Side-chain changes in a minibinder designed against a DUF3368 protein

The target was a DUF3368 domain-containing protein from the DPANN group of archaea, and the sequence used may represent just one domain of it. The site was a largely helical surface that mixed hydrophobic side chains with serines and charged residues.

Target sequence: MIISNSSPIIVLGKLGRLDLLKKCCGTVIVPAHVRAEILKKEGAVETLAFQKAVQEKWVLVERVSVHKNLQTSKIGKGEKEAISLAHKKKLVLLLDDDVARSYASMLNVEAHGTLFILYRSHAKKIITKNEAKHLLDTMISQGFYLSTEVYARFIETL

Starting sequence of the 66-residue minibinder: MTREEIVELAMKKIAEAGDEELESTYEEVMQDMAKKGLDIDDKVKVYLFYKNEERKRYGIDWQDVF

This is the structural model for those sequences.
Amino acid sequence: MIISNSSPIIVLGKLGRLDLLKKCCGTVIVPAHVRAEILKKEGAVETLAFQKAVQEKWVLVERVSVHKNLQTSKIGKGEKEAISLAHKKKLVLLLDDDVARSYASMLNVEAHGTLFILYRSHAKKIITKNEAKHLLDTMISQGFYLSTEVYARFIETL
Amino acid sequence: MTREEIVELAMKKIAEAGDEELESTYEEVMQDMAKKGLDIDDKVKVYLFYKNEERKRYGIDWQDVF
Repeated sequence: MIISNSSPIIVLGKLGRLDLLKKCCGTVIVPAHVRAEILKKEGAVETLAFQKAVQEKWVLVERVSVHKNLQTSKIGKGEKEAISLAHKKKLVLLLDDDVARSYASMLNVEAHGTLFILYRSHAKKIITKNEAKHLLDTMISQGFYLSTEVYARFIETL
Repeated sequence: MTREEIVELAMKKIAEAGDEELESTYEEVMQDMAKKGLDIDDKVKVYLFYKNEERKRYGIDWQDVF
């Protein structure tokens, strides 16, 4: 069971591999603002995949009050809610933005990015090394940013 | 010292720390900032500076990738 921000769901949804979240993490909980962010692109493939996951009841939507220490921070509202919900439930958080992950760390919330899902999917033998590399290359071509150092490090760990 | 001056000094100490003292210097400055009541935004600035220094010296830790 894990909390997720919008980016990991959108990215994996665009890959047609939102199933990897279910297989790696079981139940996924998103805060209300994250659901709202995902639903903005009506009819998009990632939006339809998310809606199906909610209908199938392995993605749950929950409301949360933003943690006091995050009220005035410069991160987005979806990120504030995702960190606050993970802190409240004492659950791991999926979160890609480095600055937002730093705020999670200051609140003792364990956070991982979308690359973590690719890594675990390979480690659990759900996908092959070649498939993990192809998914990563496709994510980058679709606009997912990572530095050349992070790319090289990820490939080394496969 | 002002809040900004405390943050700048913390980052300077981290930048000047030897490789063997980098982590302990970071822990010291974070503890000092907490004692002085600096907020989460200030702590995040120093944390990010420390992670960048760590990356420059040792490369990216795979745990930081994930």

The binder's third helix lay along target S102, Y103, M106 and L107, and its C-terminal loop reached a second patch that included target F116, Y119, V150, R153 and F154. All structures and changes in binding described here were predicted by computation, and none was checked by measurement. Each trial was built on the best design so far, called the parent, and every substitution was in the binder.

Trial 1 combined I40G and I60V. I40, in the third helix, had packed against target Y103, M106 and L107, while I60, in the loop, lay on target E149 and V150 and made a backbone hydrogen bond to R153. The variant scored far below the parent and could not be placed confidently on the target. Both substitutions removed hydrophobic bulk, and glycine also destabilizes helices, so either could have been responsible.

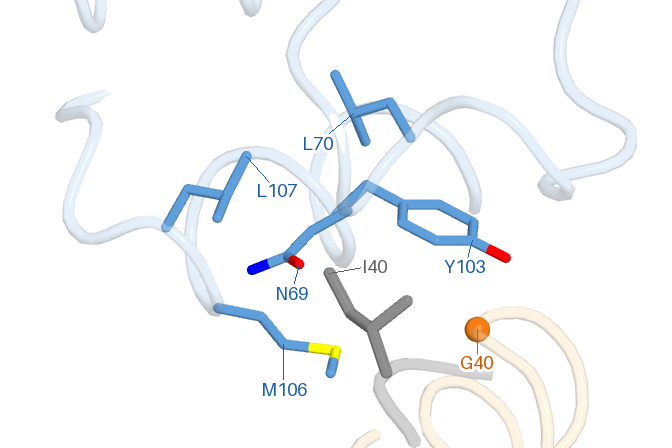
I40G near target Y103, M106 and L107, with the old side chain in gray, the new in orange and target residues in blue. Only one of the repeated predictions is pictured each time, with dashes for its possible hydrogen bonds; the description keeps to bonds found in a majority of the models.

Trial 2 paired I60Y, at the same loop contact, with D64L, whose aspartate only grazed target R101. The pair was predicted to diminish binding, and no reliable pose emerged. Tyrosine may have been too bulky for position 60, but its effect was not isolated.

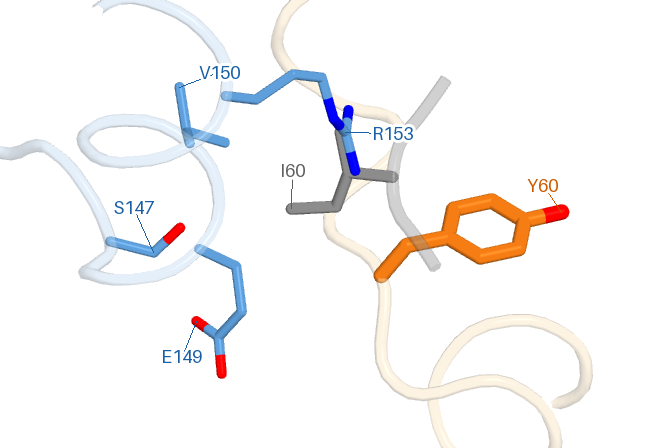
I60Y beside target E149, V150 and R153.

In trial 3, Y47T and W62Q replaced a helix tyrosine resting on target S102 and M106 and a loop tryptophan resting on target Y119 and T157. This design came out behind in the prediction, with its placement uncertain. Exchanging rings for smaller polar groups plausibly cost packing at one or both patches.

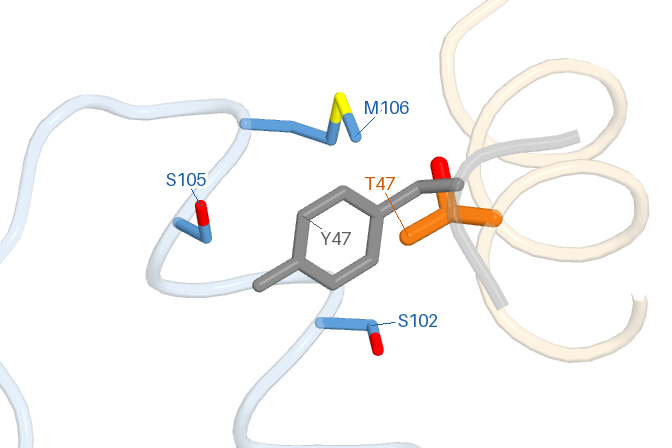
Y47T with target S102, S105 and M106.

Trial 4 changed that tyrosine alone, with Y47V. By the model, the variant was far less likely to bind, and it had no convincing pose. Valine is hydrophobic, but it probably could not cover target S102 and M106 as the ring had.

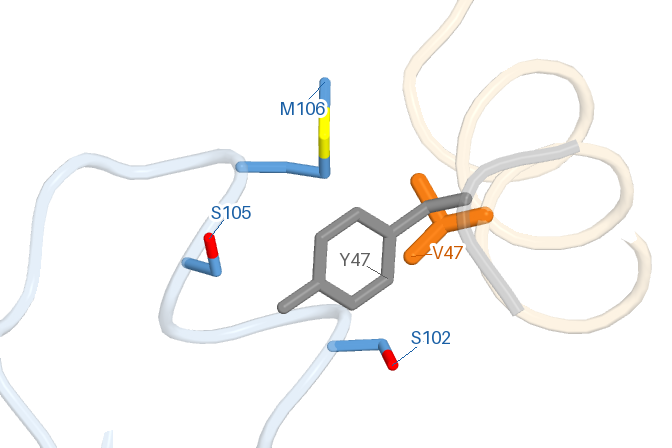
Y47V with target S102, S105 and M106.

Trial 5 introduced K43N and V44N in the third helix, where K43 had brushed target M106 and V44 had packed on target S102 and Y103. The result scored far below the parent and left the binding geometry unresolved. Asparagine is polar and a poor helix former, which could have mattered at either position.

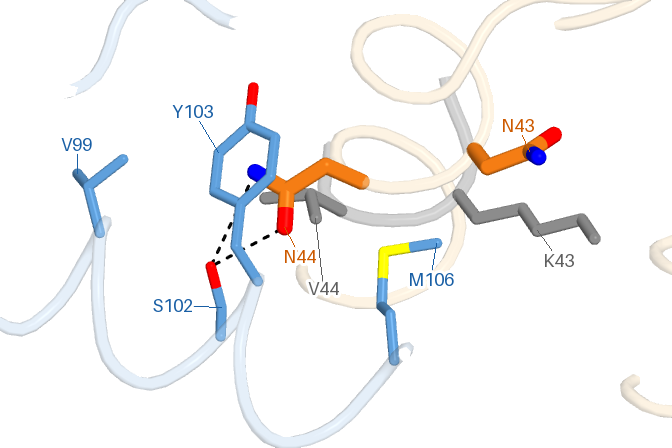
K43N and V44N near target S102, Y103 and M106.

Trial 6 used V44D and W62D, altering the contacts with target Y103 and Y119 together. They were predicted to diminish binding greatly, and the model found no dependable arrangement. Burying a carboxylate without a partner is costly, and this pair risked doing so at both patches.

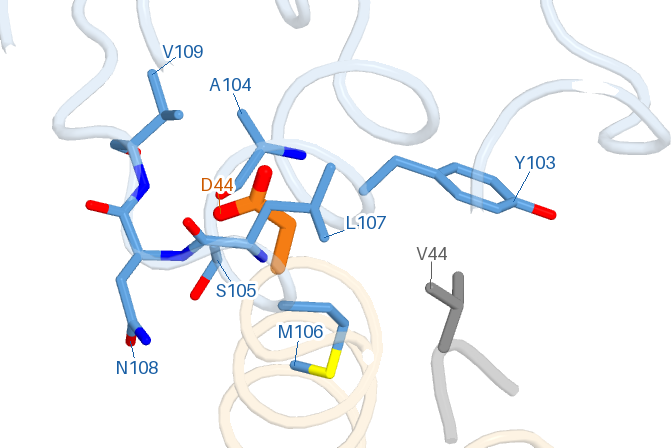
V44D near target Y103 and M106, with the variant laid onto the parent's pose.

Trial 7 made only V44L, adding a carbon to the side chain against target S102 and Y103. It came out behind the parent in the prediction, without a trustworthy pose. Since leucine is also hydrophobic, the likely problem was size or shape in a closely fitted space.

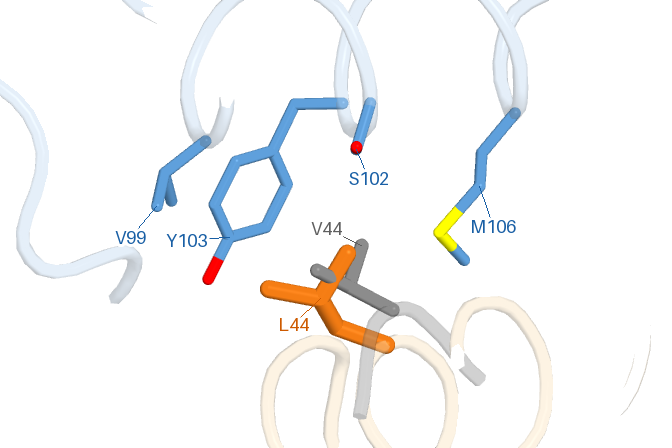
V44L among target V99, S102, Y103 and M106.

Trial 8 joined V44Y, at that same contact, to F66M. The terminal F66 had packed among target L115, F116, Y119 and F154, with its backbone hydrogen-bonded to H112 and G113. The variant was far less likely to bind, by the model, and its position on the target was unclear. Crowding at 44 and loss of the ring at 66 were both plausible causes.

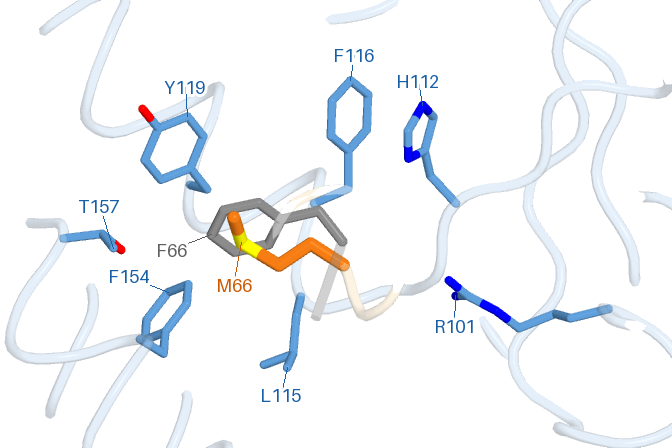
F66M among target L115, F116, Y119 and F154.

In trial 9, V44W and Y47W enlarged the two helix residues that shared target S102 and touched Y103 and M106, respectively. The design scored far below the parent, and no well-supported complex was obtained. Two indoles a turn apart may have held the helix away from the surface.

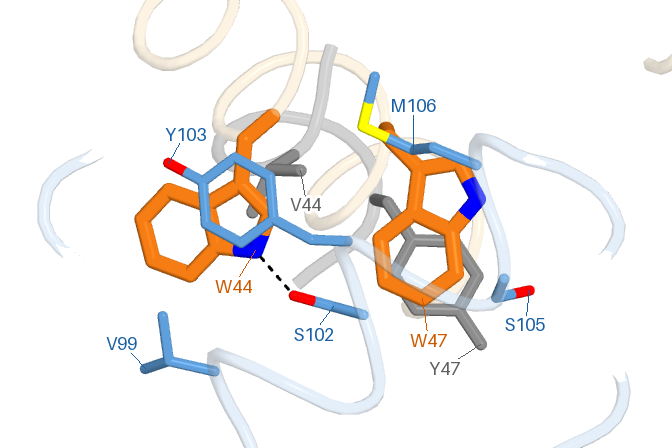
V44W and Y47W near target S102, Y103 and M106.

Trial 10 took D64L by itself, replacing the aspartate at the edge of target R101. It was predicted to diminish binding and gave no secure pose. So marginal a contact did not explain the result, although aspartate may have helped shape the loop. It also meant that I60Y need not have caused the decline in trial 2.

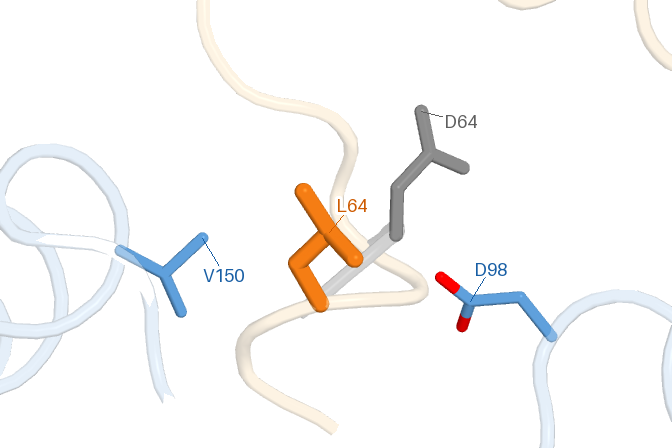
D64L with target D98 and V150.

Trial 11 combined L48Q, at a helix position touching target S102, with I60L, at the loop contact with target E149, V150 and R153. The variant came out far ahead in the prediction and became the parent. Q48 still packed on S102, and L60 kept the earlier contacts while adding packing against R153. Binder Y47 also reached target S105. A polar amide may have suited the serine, and leucine's branching may have fitted the arginine's aliphatic stem, but the gain could not be assigned to either alone.

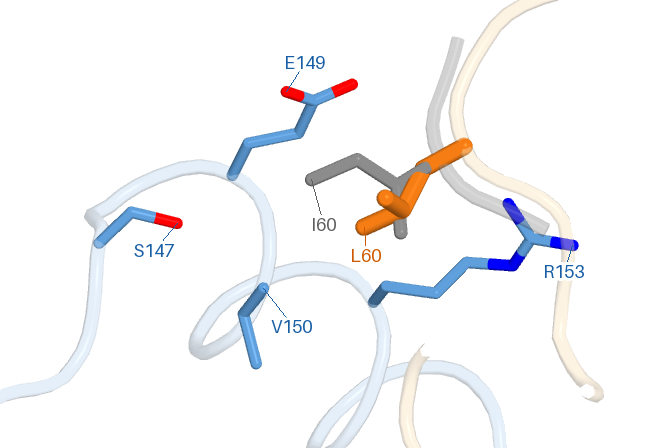
I60L beside target E149, V150 and R153.

Trial 12 made Y47K, replacing the ring that now covered target S102, S105 and M106. It scored far below the new parent. Lysine touched the same residues and hydrogen-bonded to S105, while binder K43 packed on target M106 and binder K51 formed a salt bridge with target D98. These additions apparently could not make up for the loss of tyrosine's broad, rigid face.

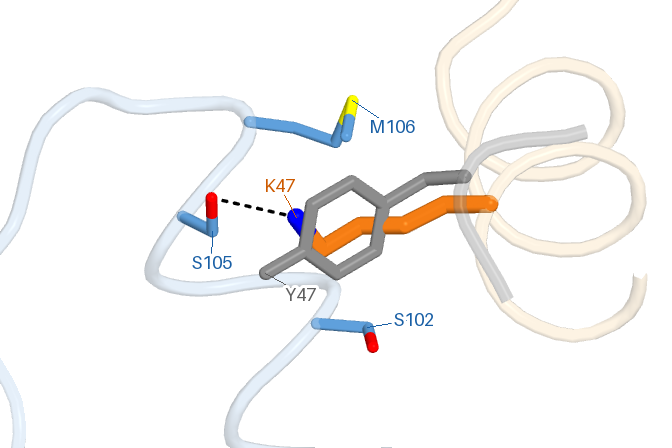
Y47K with target S102, S105 and M106.

Trial 13 made D39S in the loop just before the third helix, where the aspartate had no consistent contact with the target. This substitution was predicted to boost binding and was carried forward. Serine made no lasting contact either, but binder V44 now packed on target M106. The effect was presumably indirect, perhaps a small change in how the helix was seated.

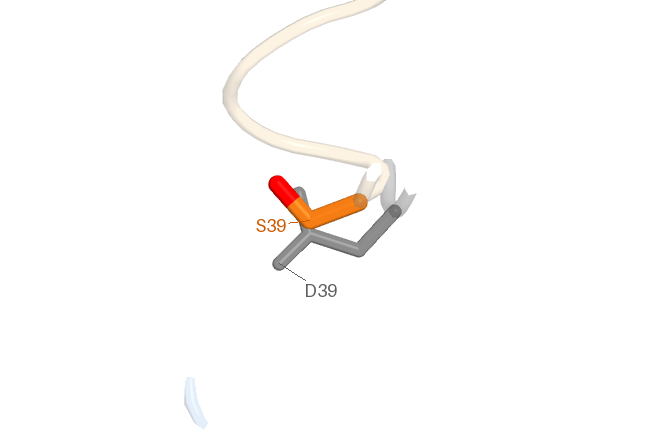
D39S, with no target residue close enough to be drawn.

Trial 14 paired Q48I with R55Q in the third helix. In the current parent, Q48 both packed on and hydrogen-bonded to target S102, and R55 formed a salt bridge with target E149. By the model, the variant was far less likely to bind. I48 kept only the packing and Q55 scarcely reached E149, although binder F66 gained a backbone hydrogen bond to target H112. Losing one or both polar side-chain interactions was the likely cause.

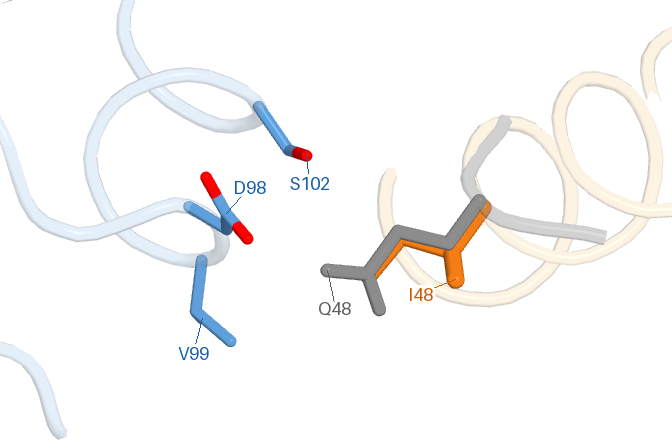
Q48I near target D98, V99 and S102.

In trial 15, W62F replaced the indole lying on target Y119, R153 and T157. It scored about level with the parent, which was retained. F62 packed on target F116 and Y119, and the loop's contacts shifted: binder V65 moved from target V150 to R153 and F154, and the backbone hydrogen bond to target R101 passed from binder D64 to Q63. Binder V44 also lost target M106. The loop seemed able to accommodate either ring.

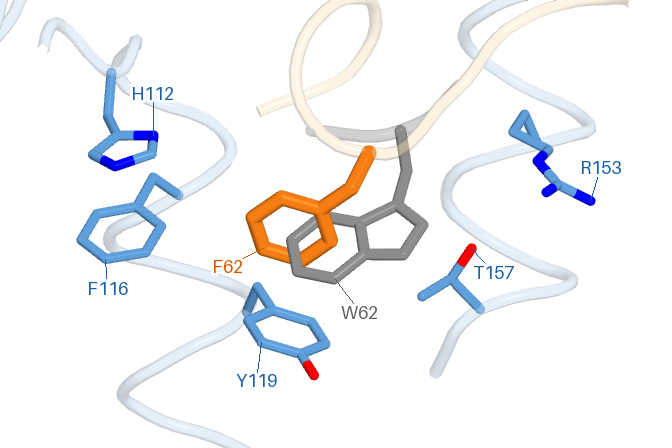
W62F near target F116, Y119, R153 and T157.

Trial 16 made I40V, shortening a side chain that now touched target N69, Y103, M106 and L107. The variant came out far behind in the prediction. Valine kept the other contacts but no longer reached L107, and binder V44 lost M106. A single methyl group evidently mattered, probably because it completed the packing in this hydrophobic corner.

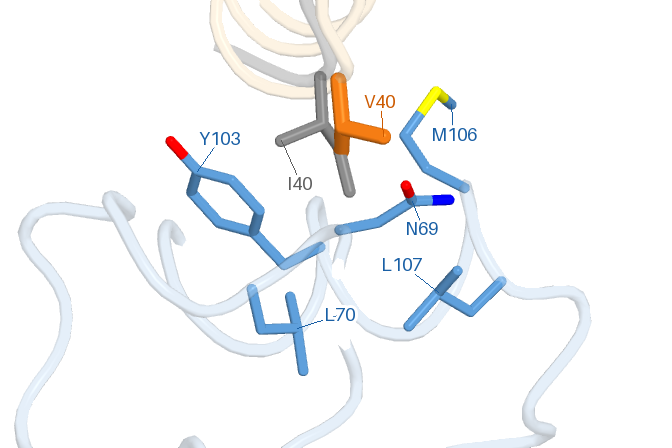
I40V among target N69, Y103, M106 and L107.

Trial 17 combined Y47R and F66Y. Y47 covered target S102, S105 and M106 and hydrogen-bonded to S105, while F66 packed on target L115, F116, Y119, F154 and T157. The pair was predicted to diminish binding. R47 kept the packing but lost the hydrogen bond. Y66 hydrogen-bonded to T157 and, through its backbone, to target H112, but gave up L115 and the backbone bond to G113. Binder V44 and Q48 also lost some packing. Either the missing ring at 47 or the added hydroxyl at 66 could have disturbed the fit.

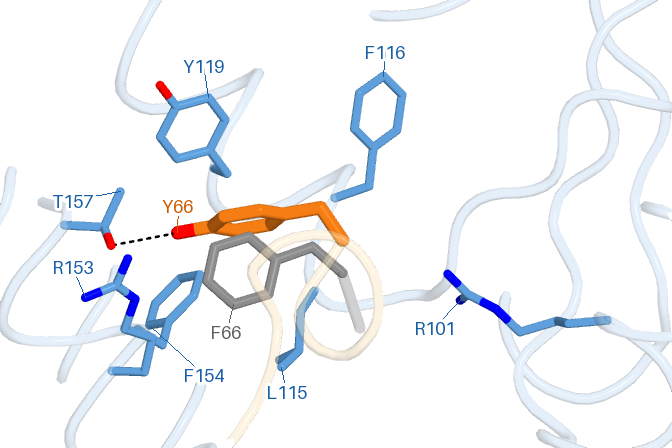
F66Y among target L115, F116, Y119, F154 and T157.

Trial 18 put I40V, at the contact with target L107, together with Q48E, at the hydrogen bond to target S102. This design scored far below the parent. V40 again fell short of L107, whereas E48 preserved both packing and hydrogen bonding with S102. Binder F66 lost target Y119 and gained a backbone bond to H112. I40V alone had already caused a large predicted loss, so glutamate's own effect remained unclear.

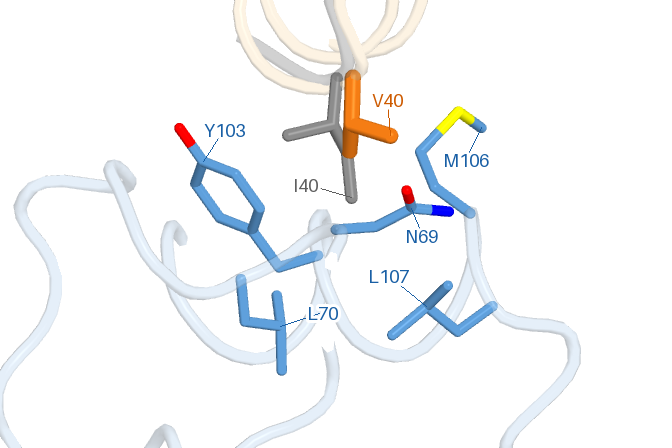
I40V with target N69, Y103, M106 and L107.

Trial 19 made D64I, replacing a loop residue whose backbone hydrogen-bonded to target R101. The variant was less likely to bind, by the model. I64 made only glancing contact with R101, binder V44 lost target M106, and binder F66 gained a backbone bond to target H112. As with leucine here, a hydrophobic side chain may have favored a less suitable loop conformation.

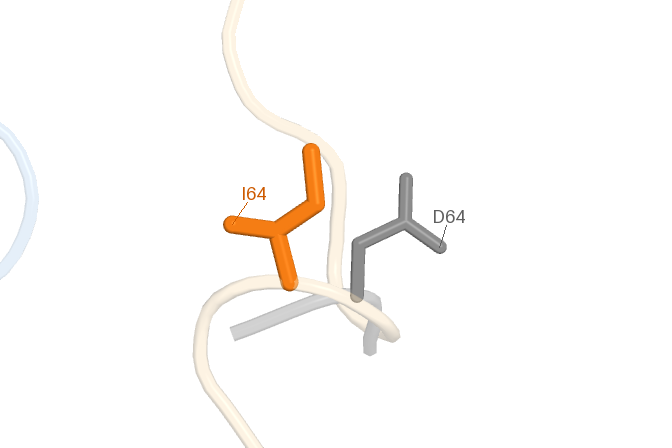
D64I, with no target residue near enough to be drawn.

The best design overall was the one from trial 13, carrying D39S, L48Q and I60L. It scored far above the starting design, and its interface was predicted with confidence.

Final sequence: MTREEIVELAMKKIAEAGDEELESTYEEVMQDMAKKGLSIDDKVKVYQFYKNEERKRYGLDWQDVF

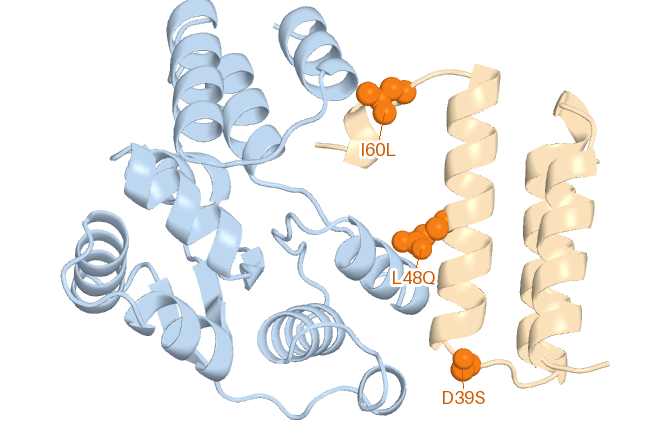
The whole final complex, with the target in pale blue, the binder in pale orange and the side chains that differ from the start as orange spheres.

Against this target, the predictions favored a closely fitted helix over the S102 to L107 patch. That meant an isoleucine at binder position 40 long enough to reach target L107, a compact valine at 44, and a tyrosine at 47 covering target M106 and bonding to S105. Binder M30 and D41 also contacted this patch but were never varied. The preferred design had serine at 39, off the interface, along with Q48 hydrogen-bonded to target S102 and R55 paired with target E149, though those last two were never changed singly.

In the loop, the predictions favored leucine at binder position 60 (in company with Q48), either tryptophan or phenylalanine at 62 against target Y119, and aspartate at 64. Phenylalanine at 66 sat among the target's aromatic residues, and both of its replacements came in pairs that scored lower. The changes to avoid were shortening 40, enlarging 44, replacing the ring at 47 with a small or positively charged side chain, and making 64 hydrophobic.